Edits to a nanobody modelled against a Labilibaculum antarcticum redox-active protein

The target was a redox-active protein from Labilibaculum antarcticum, possibly a single domain of it.

Target sequence: MSFPHKKTKADIALKYFHKPPGYFNCAQAIYKSFQEEYQITNDEIIEFSKYGNGKAKDGNCGAYYSALELLKDKPELVDEFTRRFQEKSEYLSCFDIRFNYSMSCTNLVRLASDLLEELTPLSSEK

Starting nanobody, numbered sequentially along the chain: QVQLQESGGGLVQAGGSLRLSCAASGTGFTVILMGWYRQAPGKEREFVAAIDRSGDAGYADSVKGRFTISRDNAKNTVYLQMNSLKPEDTAVYYCAVLVEDLSTRPEKTYWGQGTQVTVSS

Predicted starting complex, target first:
Amino acid sequence: MSFPHKKTKADIALKYFHKPPGYFNCAQAIYKSFQEEYQITNDEIIEFSKYGNGKAKDGNCGAYYSALELLKDKPELVDEFTRRFQEKSEYLSCFDIRFNYSMSCTNLVRLASDLLEELTPLSSEK
Amino acid sequence: QVQLQESGGGLVQAGGSLRLSCAASGTGFTVILMGWYRQAPGKEREFVAAIDRSGDAGYADSVKGRFTISRDNAKNTVYLQMNSLKPEDTAVYYCAVLVEDLSTRPEKTYWGQGTQVTVSS
């Protein structure tokens, strides 16, 4: 490999996570990073502001929730994503991760982005 | 080092109210997130409520509308106002405080020793 600093989906997501102009939350940052691959509209990214800070279904991490929404038509990938995500985060719920495992929101955004990229062949370059 | 002082528990009739407090003391850290967990006999410890530095709060579904979390950043103190209490709220309540240590490790959670809340029918 001749490019040691290849831009990953995690790098893209973290460019927008809590950064101007939009100050996107974790759910929005995932959607923004994968916007082109999944044909996500700007209105959909705005709508996902409501899934941050433990407000997604079952109190889940917003980055995890966004990843599941992108994979929703492929149940086998949802199952595998969930298994790998939880193996690293110990929990799925936002506050359980933060208090019991001390994993930061930045690391959760990175984890979700990396797993999505790994599990979807369109982004699997080395 | 962070020390936590919890107070406000006790015995109350169903429909009553209690207010829990948890003060974090010490130096060399910044409090990022404060919250409450609870554990009933024979059950796993479960999330109740949390509040970040900006005052944005999250709640477990079972307590929404009845419990209110708040914090005083100047005193590093978190409060849980518990209204309309039910027998199923009976548990030991644990304060949880996530801090960032400015000189050592980035983040660590400290847990209170627990305060008993008992709601009689």

All structures and binding effects described here were computed, not measured.

The first mutant carried p.Ile32Val, p.Gly35Thr and p.Ala96Leu, and its predicted affinity fell far below that of the starting design. No reliable complex was obtained. The binder's Gly35 (CDR1) and Ala96 (CDR3) had lain against target Phe99, so larger side chains may have crowded that ring. Binder Ile32 had only grazed target Arg98.

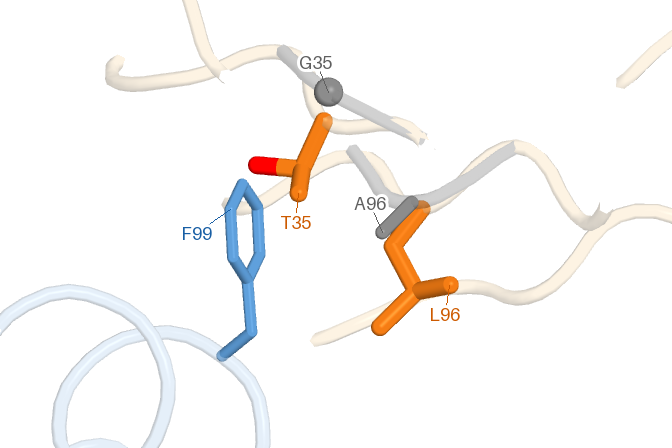
Edits p.Ala96Leu and p.Gly35Thr overlaid on the earlier pose near target Phe99, with old side chains gray, new ones orange and target residues blue. In every panel, a dashed line is a polar contact in that particular model; a bond that most other predictions lack is treated as absent in the text.

The combination of p.Leu33Pro, p.Asp56Gly, p.Gly58Ile and p.Glu107Arg appeared to compromise predicted binding severely, leaving the pose uncertain. Binder Leu33 (CDR1) had packed against target Phe95 and Phe99, while Asp56 (CDR2) had formed a hydrogen bond with target Asn53 and a salt bridge with Lys55. Proline and glycine were unlikely to replace these interactions.

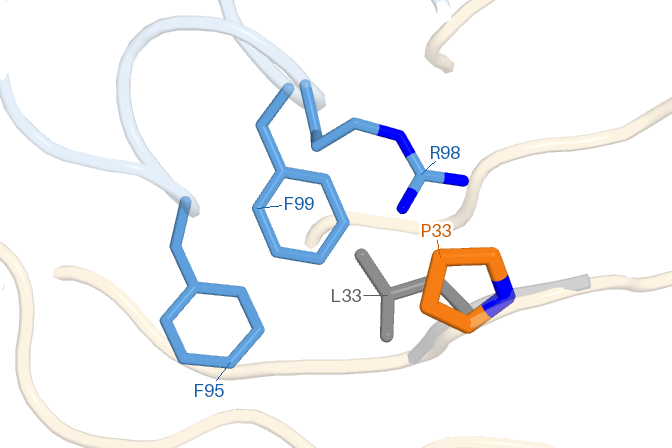
Edit p.Leu33Pro on the earlier pose, with target Phe95, Arg98 and Phe99.

Compared with the running best, the binder carrying p.Asp52Gly, p.Asp56Pro, p.Leu98Ile and p.Thr109Phe showed a large loss of predicted affinity. It could not be placed with confidence. Its CDR3 residues Leu98 and Thr109 had both rested on target Phe99, and the threonine had hydrogen-bonded to that residue's backbone. Phenylalanine offered no hydroxyl for this bond, and the Asp56 charge was also gone.

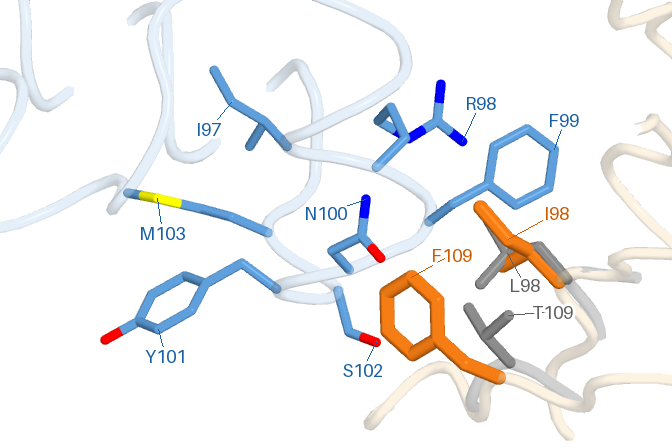
Edits p.Thr109Phe and p.Leu98Ile on the earlier pose, beside target Ile97 through Met103.

The next mutant combined p.Leu33Arg, p.Asp56Asn, p.Ala96Met and p.Thr109Ile; modelled binding was greatly diminished. Without a dependable pose, the cause could only be inferred. The edits put charge and bulk where the target's phenylalanines had sat, neutralized the partner of target Lys55 and removed the binder's Thr109 hydroxyl.

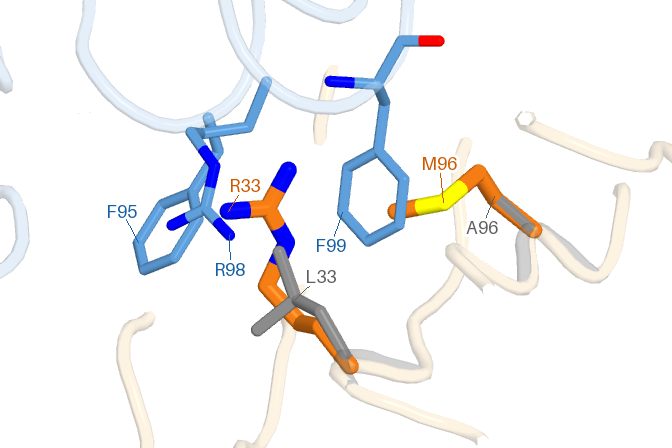
Edits p.Leu33Arg and p.Ala96Met on the earlier pose, with target Phe95, Arg98 and Phe99.

Edits p.Leu33Phe, p.Gly35Pro, p.Ala50Gly and p.Asp56Gly were examined next. Predicted binding was sharply reduced, and no convincing complex emerged. Binder Ala50 (CDR2) had joined Leu33 in contacting target Phe95 and Phe99. Removing its methyl group and enlarging the leucine may have spoiled this fit, while proline could have distorted the strand at binder position 35.

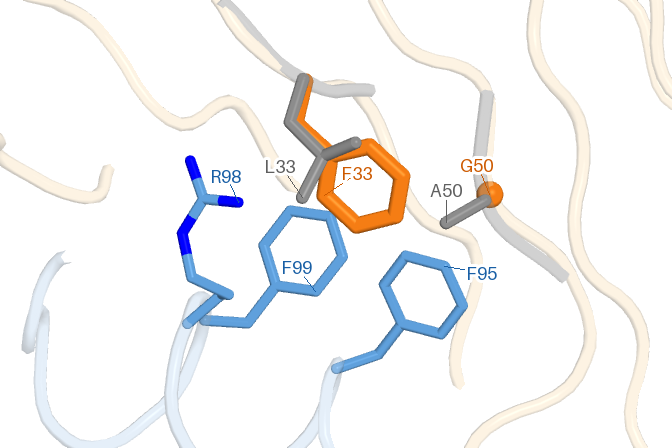
Edits p.Leu33Phe and p.Ala50Gly on the earlier pose, with target Phe95, Arg98 and Phe99.

The mutant with p.Leu33Tyr, p.Gly58Lys and p.Leu98Tyr gave a large drop in computed affinity and no trustworthy pose. Both binder leucines had packed against target Phe99, where rigid tyrosine rings may not have fitted. The lysine also added charge at a CDR2 position that had brushed target Phe95.

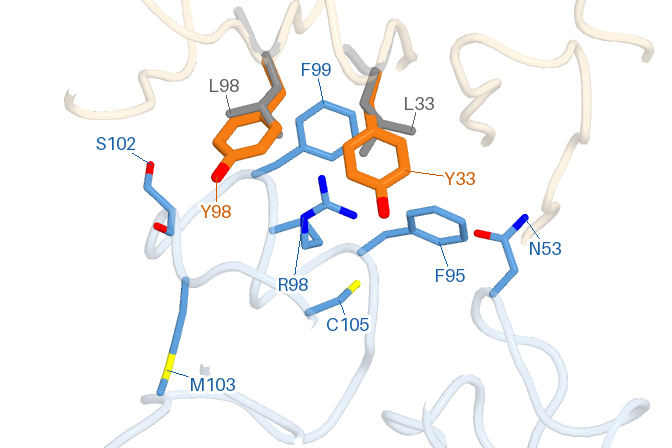
Edits p.Leu33Tyr and p.Leu98Tyr on the earlier pose, with target residues including Phe95, Arg98 and Phe99.

Together, p.Leu33Ser, p.Asp56Arg, p.Val97Ala and p.Leu98Ile appeared to weaken predicted binding drastically. The binding geometry was unresolved. Serine offered little nonpolar surface to the target's phenylalanines, and arginine reversed the charge facing target Lys55, plausibly turning attraction into repulsion.

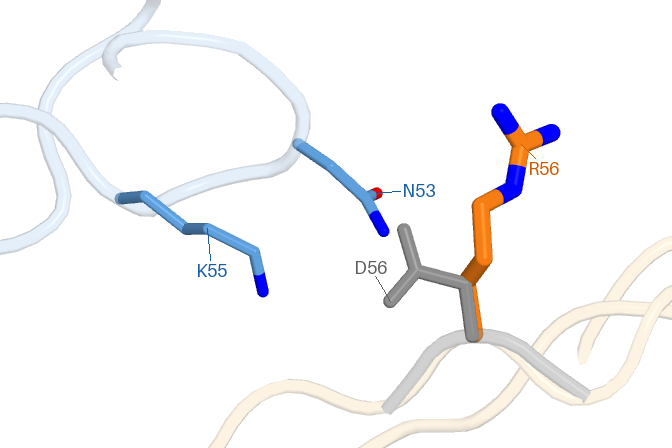
Edit p.Asp56Arg on the earlier pose, with target Asn53 and Lys55.

Relative to the running best, the binder carrying p.Leu33Ile, p.Asp56Ser and p.Lys108Tyr showed a loss of predicted affinity. Ile33 still packed against target Phe95 and Phe99, but Ser56 only skimmed target Asn53 and Lys55, forfeiting the hydrogen bond and salt bridge. Binder framework residue Tyr37 gained packing against target Asp96 but lost its bond to Asn100. New hydrogen bonds from the binder's Tyr108 backbone and Thr109 to target Tyr101 apparently did not compensate.

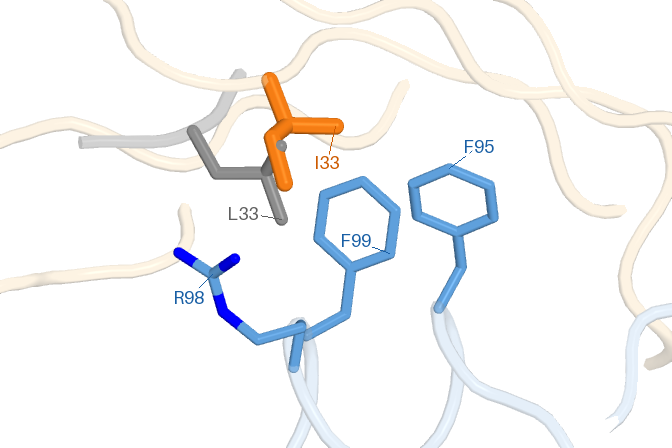
Edit p.Leu33Ile, with target Phe95, Arg98 and Phe99.

Another mutant combined p.Gly35Leu, p.Asp52Asn, p.Ala96Ile and p.Glu107Asp; expected binding was much diminished, with no credible pose. Binder Asp52 and Glu107 had made only marginal contacts. Crowding of target Phe99 seemed the likelier cause, in keeping with the earlier enlargements at binder positions 35 and 96.

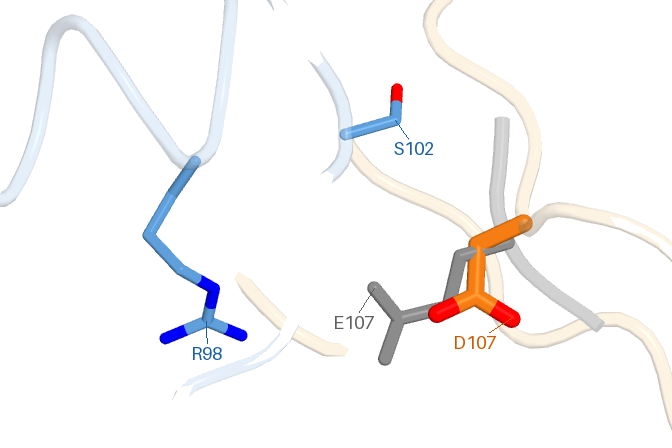
Edit p.Glu107Asp on the earlier pose, with target Arg98 and Ser102.

Edits p.Ala57Pro, p.Asp101Tyr and p.Glu107Leu were then examined. Predicted binding was enhanced, and this mutant became the running best. In CDR3, Glu107 had merely approached target Arg98 and Ser102, whereas Leu107 packed against the target's loop residues Ser102 and Ser104. A nonpolar side chain may have been easier to bury there than a carboxylate. Pro57 kept the backbone hydrogen bond to target Lys55 and may have stiffened CDR2. Binder position 101 made no persistent contact before or after. No edit could be credited individually.

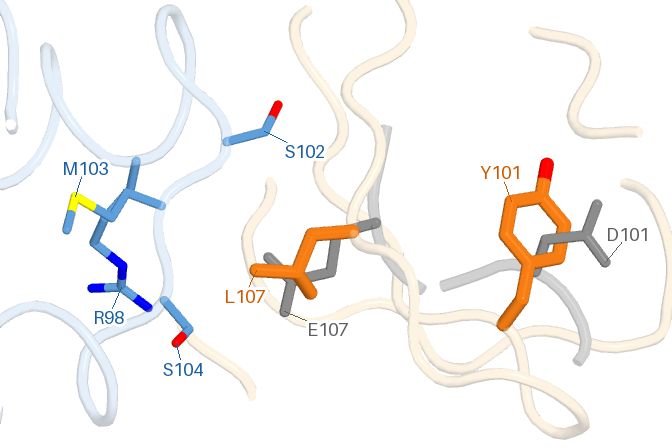
Edits p.Glu107Leu and p.Asp101Tyr, with target Arg98, Ser102, Met103 and Ser104.

On this background, p.Val31Ile, p.Ile32Asp, p.Arg53Glu and p.Pro106Glu yielded a gain in predicted affinity and were carried forward as the running best. In CDR1, Asp32 formed a salt bridge with target Arg98, which isoleucine had only grazed. The other edited positions had no stable target contact. Binder Asp56 gained packing against target Asn53, Leu107 reached target Met103, and Thr109 added a backbone hydrogen bond to target Ser102, although framework Arg45 lost its bond to target Asn100. The salt bridge was a plausible contributor, but it was not tested alone.

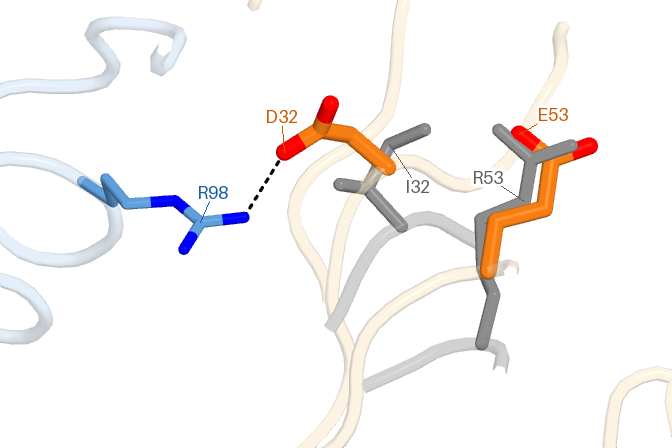
Edits p.Ile32Asp and p.Arg53Glu, with target Arg98.

The set p.Asp52Lys, p.Pro57Leu and p.Leu107Met appeared to impair predicted binding heavily. Lys52 hydrogen-bonded to target Asn53, as Asp52 did in the running best, but brought a positive charge close to target Arg98, probably causing repulsion. Leu57 lost the backbone bond to target Lys55, and binder Asp56 lost its backbone bond to target Asn53. Met107 retained packing against target Ser104 but not Met103.

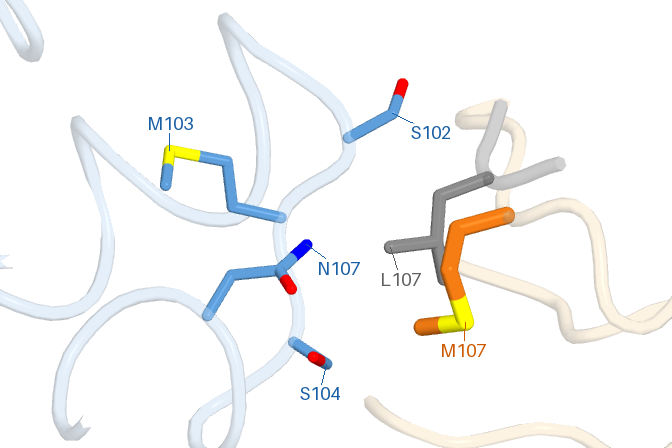
Edit p.Leu107Met, with target Ser102, Met103, Ser104 and Asn107.

Against the running best, the binder carrying p.Asp32Glu, p.Leu33Ile, p.Met34Val and p.Asp56Asn showed a steep loss of computed affinity. Glu32 kept the charge but not the salt bridge with target Arg98, suggesting that side-chain length mattered. Ile33 held the target's phenylalanines but lost the contact Leu33 had gained with Arg98. Asn56 kept only a backbone bond to target Asn53, and both the salt bridge and Pro57's backbone bond to target Lys55 disappeared.

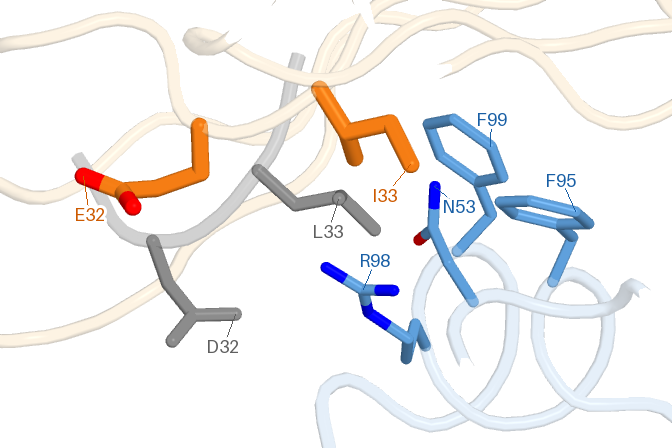
Edits p.Leu33Ile and p.Asp32Glu, with target Asn53, Phe95, Arg98 and Phe99.

A further mutant combined p.Leu33Arg, p.Val97Phe and p.Leu107Asn; predicted binding was strongly diminished, and the pose was unreliable. Arginine replaced a leucine that had packed against target Phe95, Arg98 and Phe99, possibly setting like charges together. Asparagine offered less nonpolar surface to target Met103 and Ser104. Binder Val97 had scarcely contacted the target.

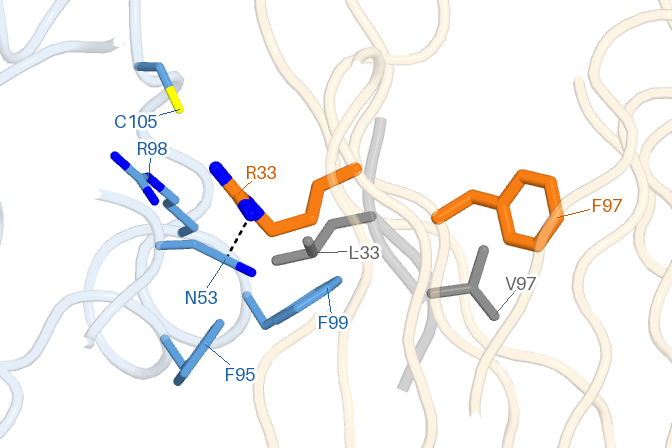
Edits p.Leu33Arg and p.Val97Phe, with target residues including Phe95, Arg98 and Phe99.

Edits p.Leu33Lys, p.Asp52Gly, p.Asp56Pro and p.Thr109Ile were also examined. Modelled binding was severely reduced, with no well-defined complex. Lysine introduced charge at the aromatic patch beside target Arg98. The remaining edits removed polar side chains at binder positions that had bonded to target Asn53, Lys55, Phe99 and Ser102.

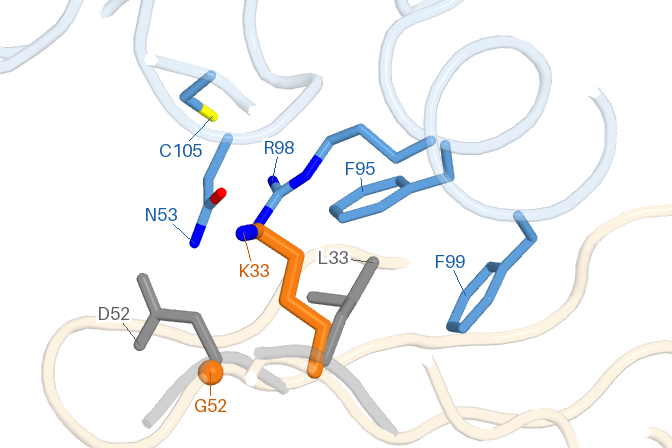
Edits p.Leu33Lys and p.Asp52Gly on the earlier pose, with target residues including Asn53, Phe95, Arg98 and Phe99.

The best design overall carried p.Val31Ile, p.Ile32Asp, p.Arg53Glu, p.Ala57Pro, p.Asp101Tyr, p.Pro106Glu and p.Glu107Leu. Its predicted binding was far better than that of the starting design, and its interface was modelled with moderate confidence.

Final sequence: QVQLQESGGGLVQAGGSLRLSCAASGTGFTIDLMGWYRQAPGKEREFVAAIDESGDPGYADSVKGRFTISRDNAKNTVYLQMNSLKPEDTAVYYCAVLVEYLSTRELKTYWGQGTQVTVSS

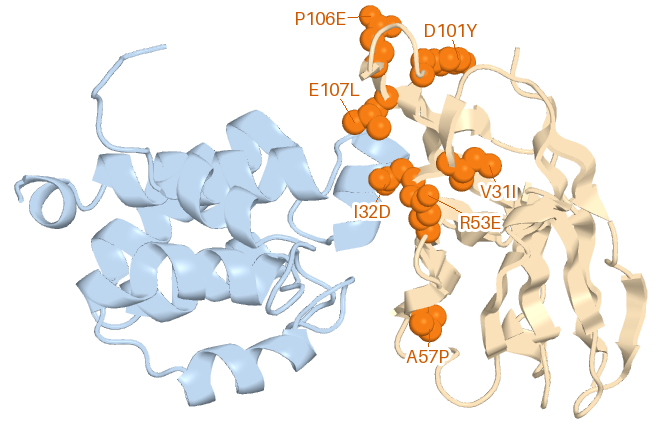
The final complex, with the target pale blue, the binder pale orange and side chains differing from the start as orange spheres.

The predictions favored a close, largely nonpolar fit around the target's helical Phe95 and Phe99, supplied by binder Leu33, Phe47, Ala50, Ala96, Leu98 and Trp111, with small Gly35 alongside. Binder Tyr37 and Thr109 combined packing with hydrogen bonds, the former to target Phe95 and Asp96 and the latter to Phe99 and Ser102. Around this core, the models favored binder aspartates at position 32 for target Arg98, at 52 for Asn53, and at 56 for Asn53 and Lys55. They also favored the backbone bond from binder Pro57 to target Lys55, and Leu107 against target Met103 and Ser104.

Predicted binding fell in every mutant that replaced binder Leu33, Asp56, Leu98 or Thr109, enlarged Gly35 or Ala96, or placed a new positive charge near target Arg98 or Lys55. These changes appeared best avoided, although each was tested only in combination with others.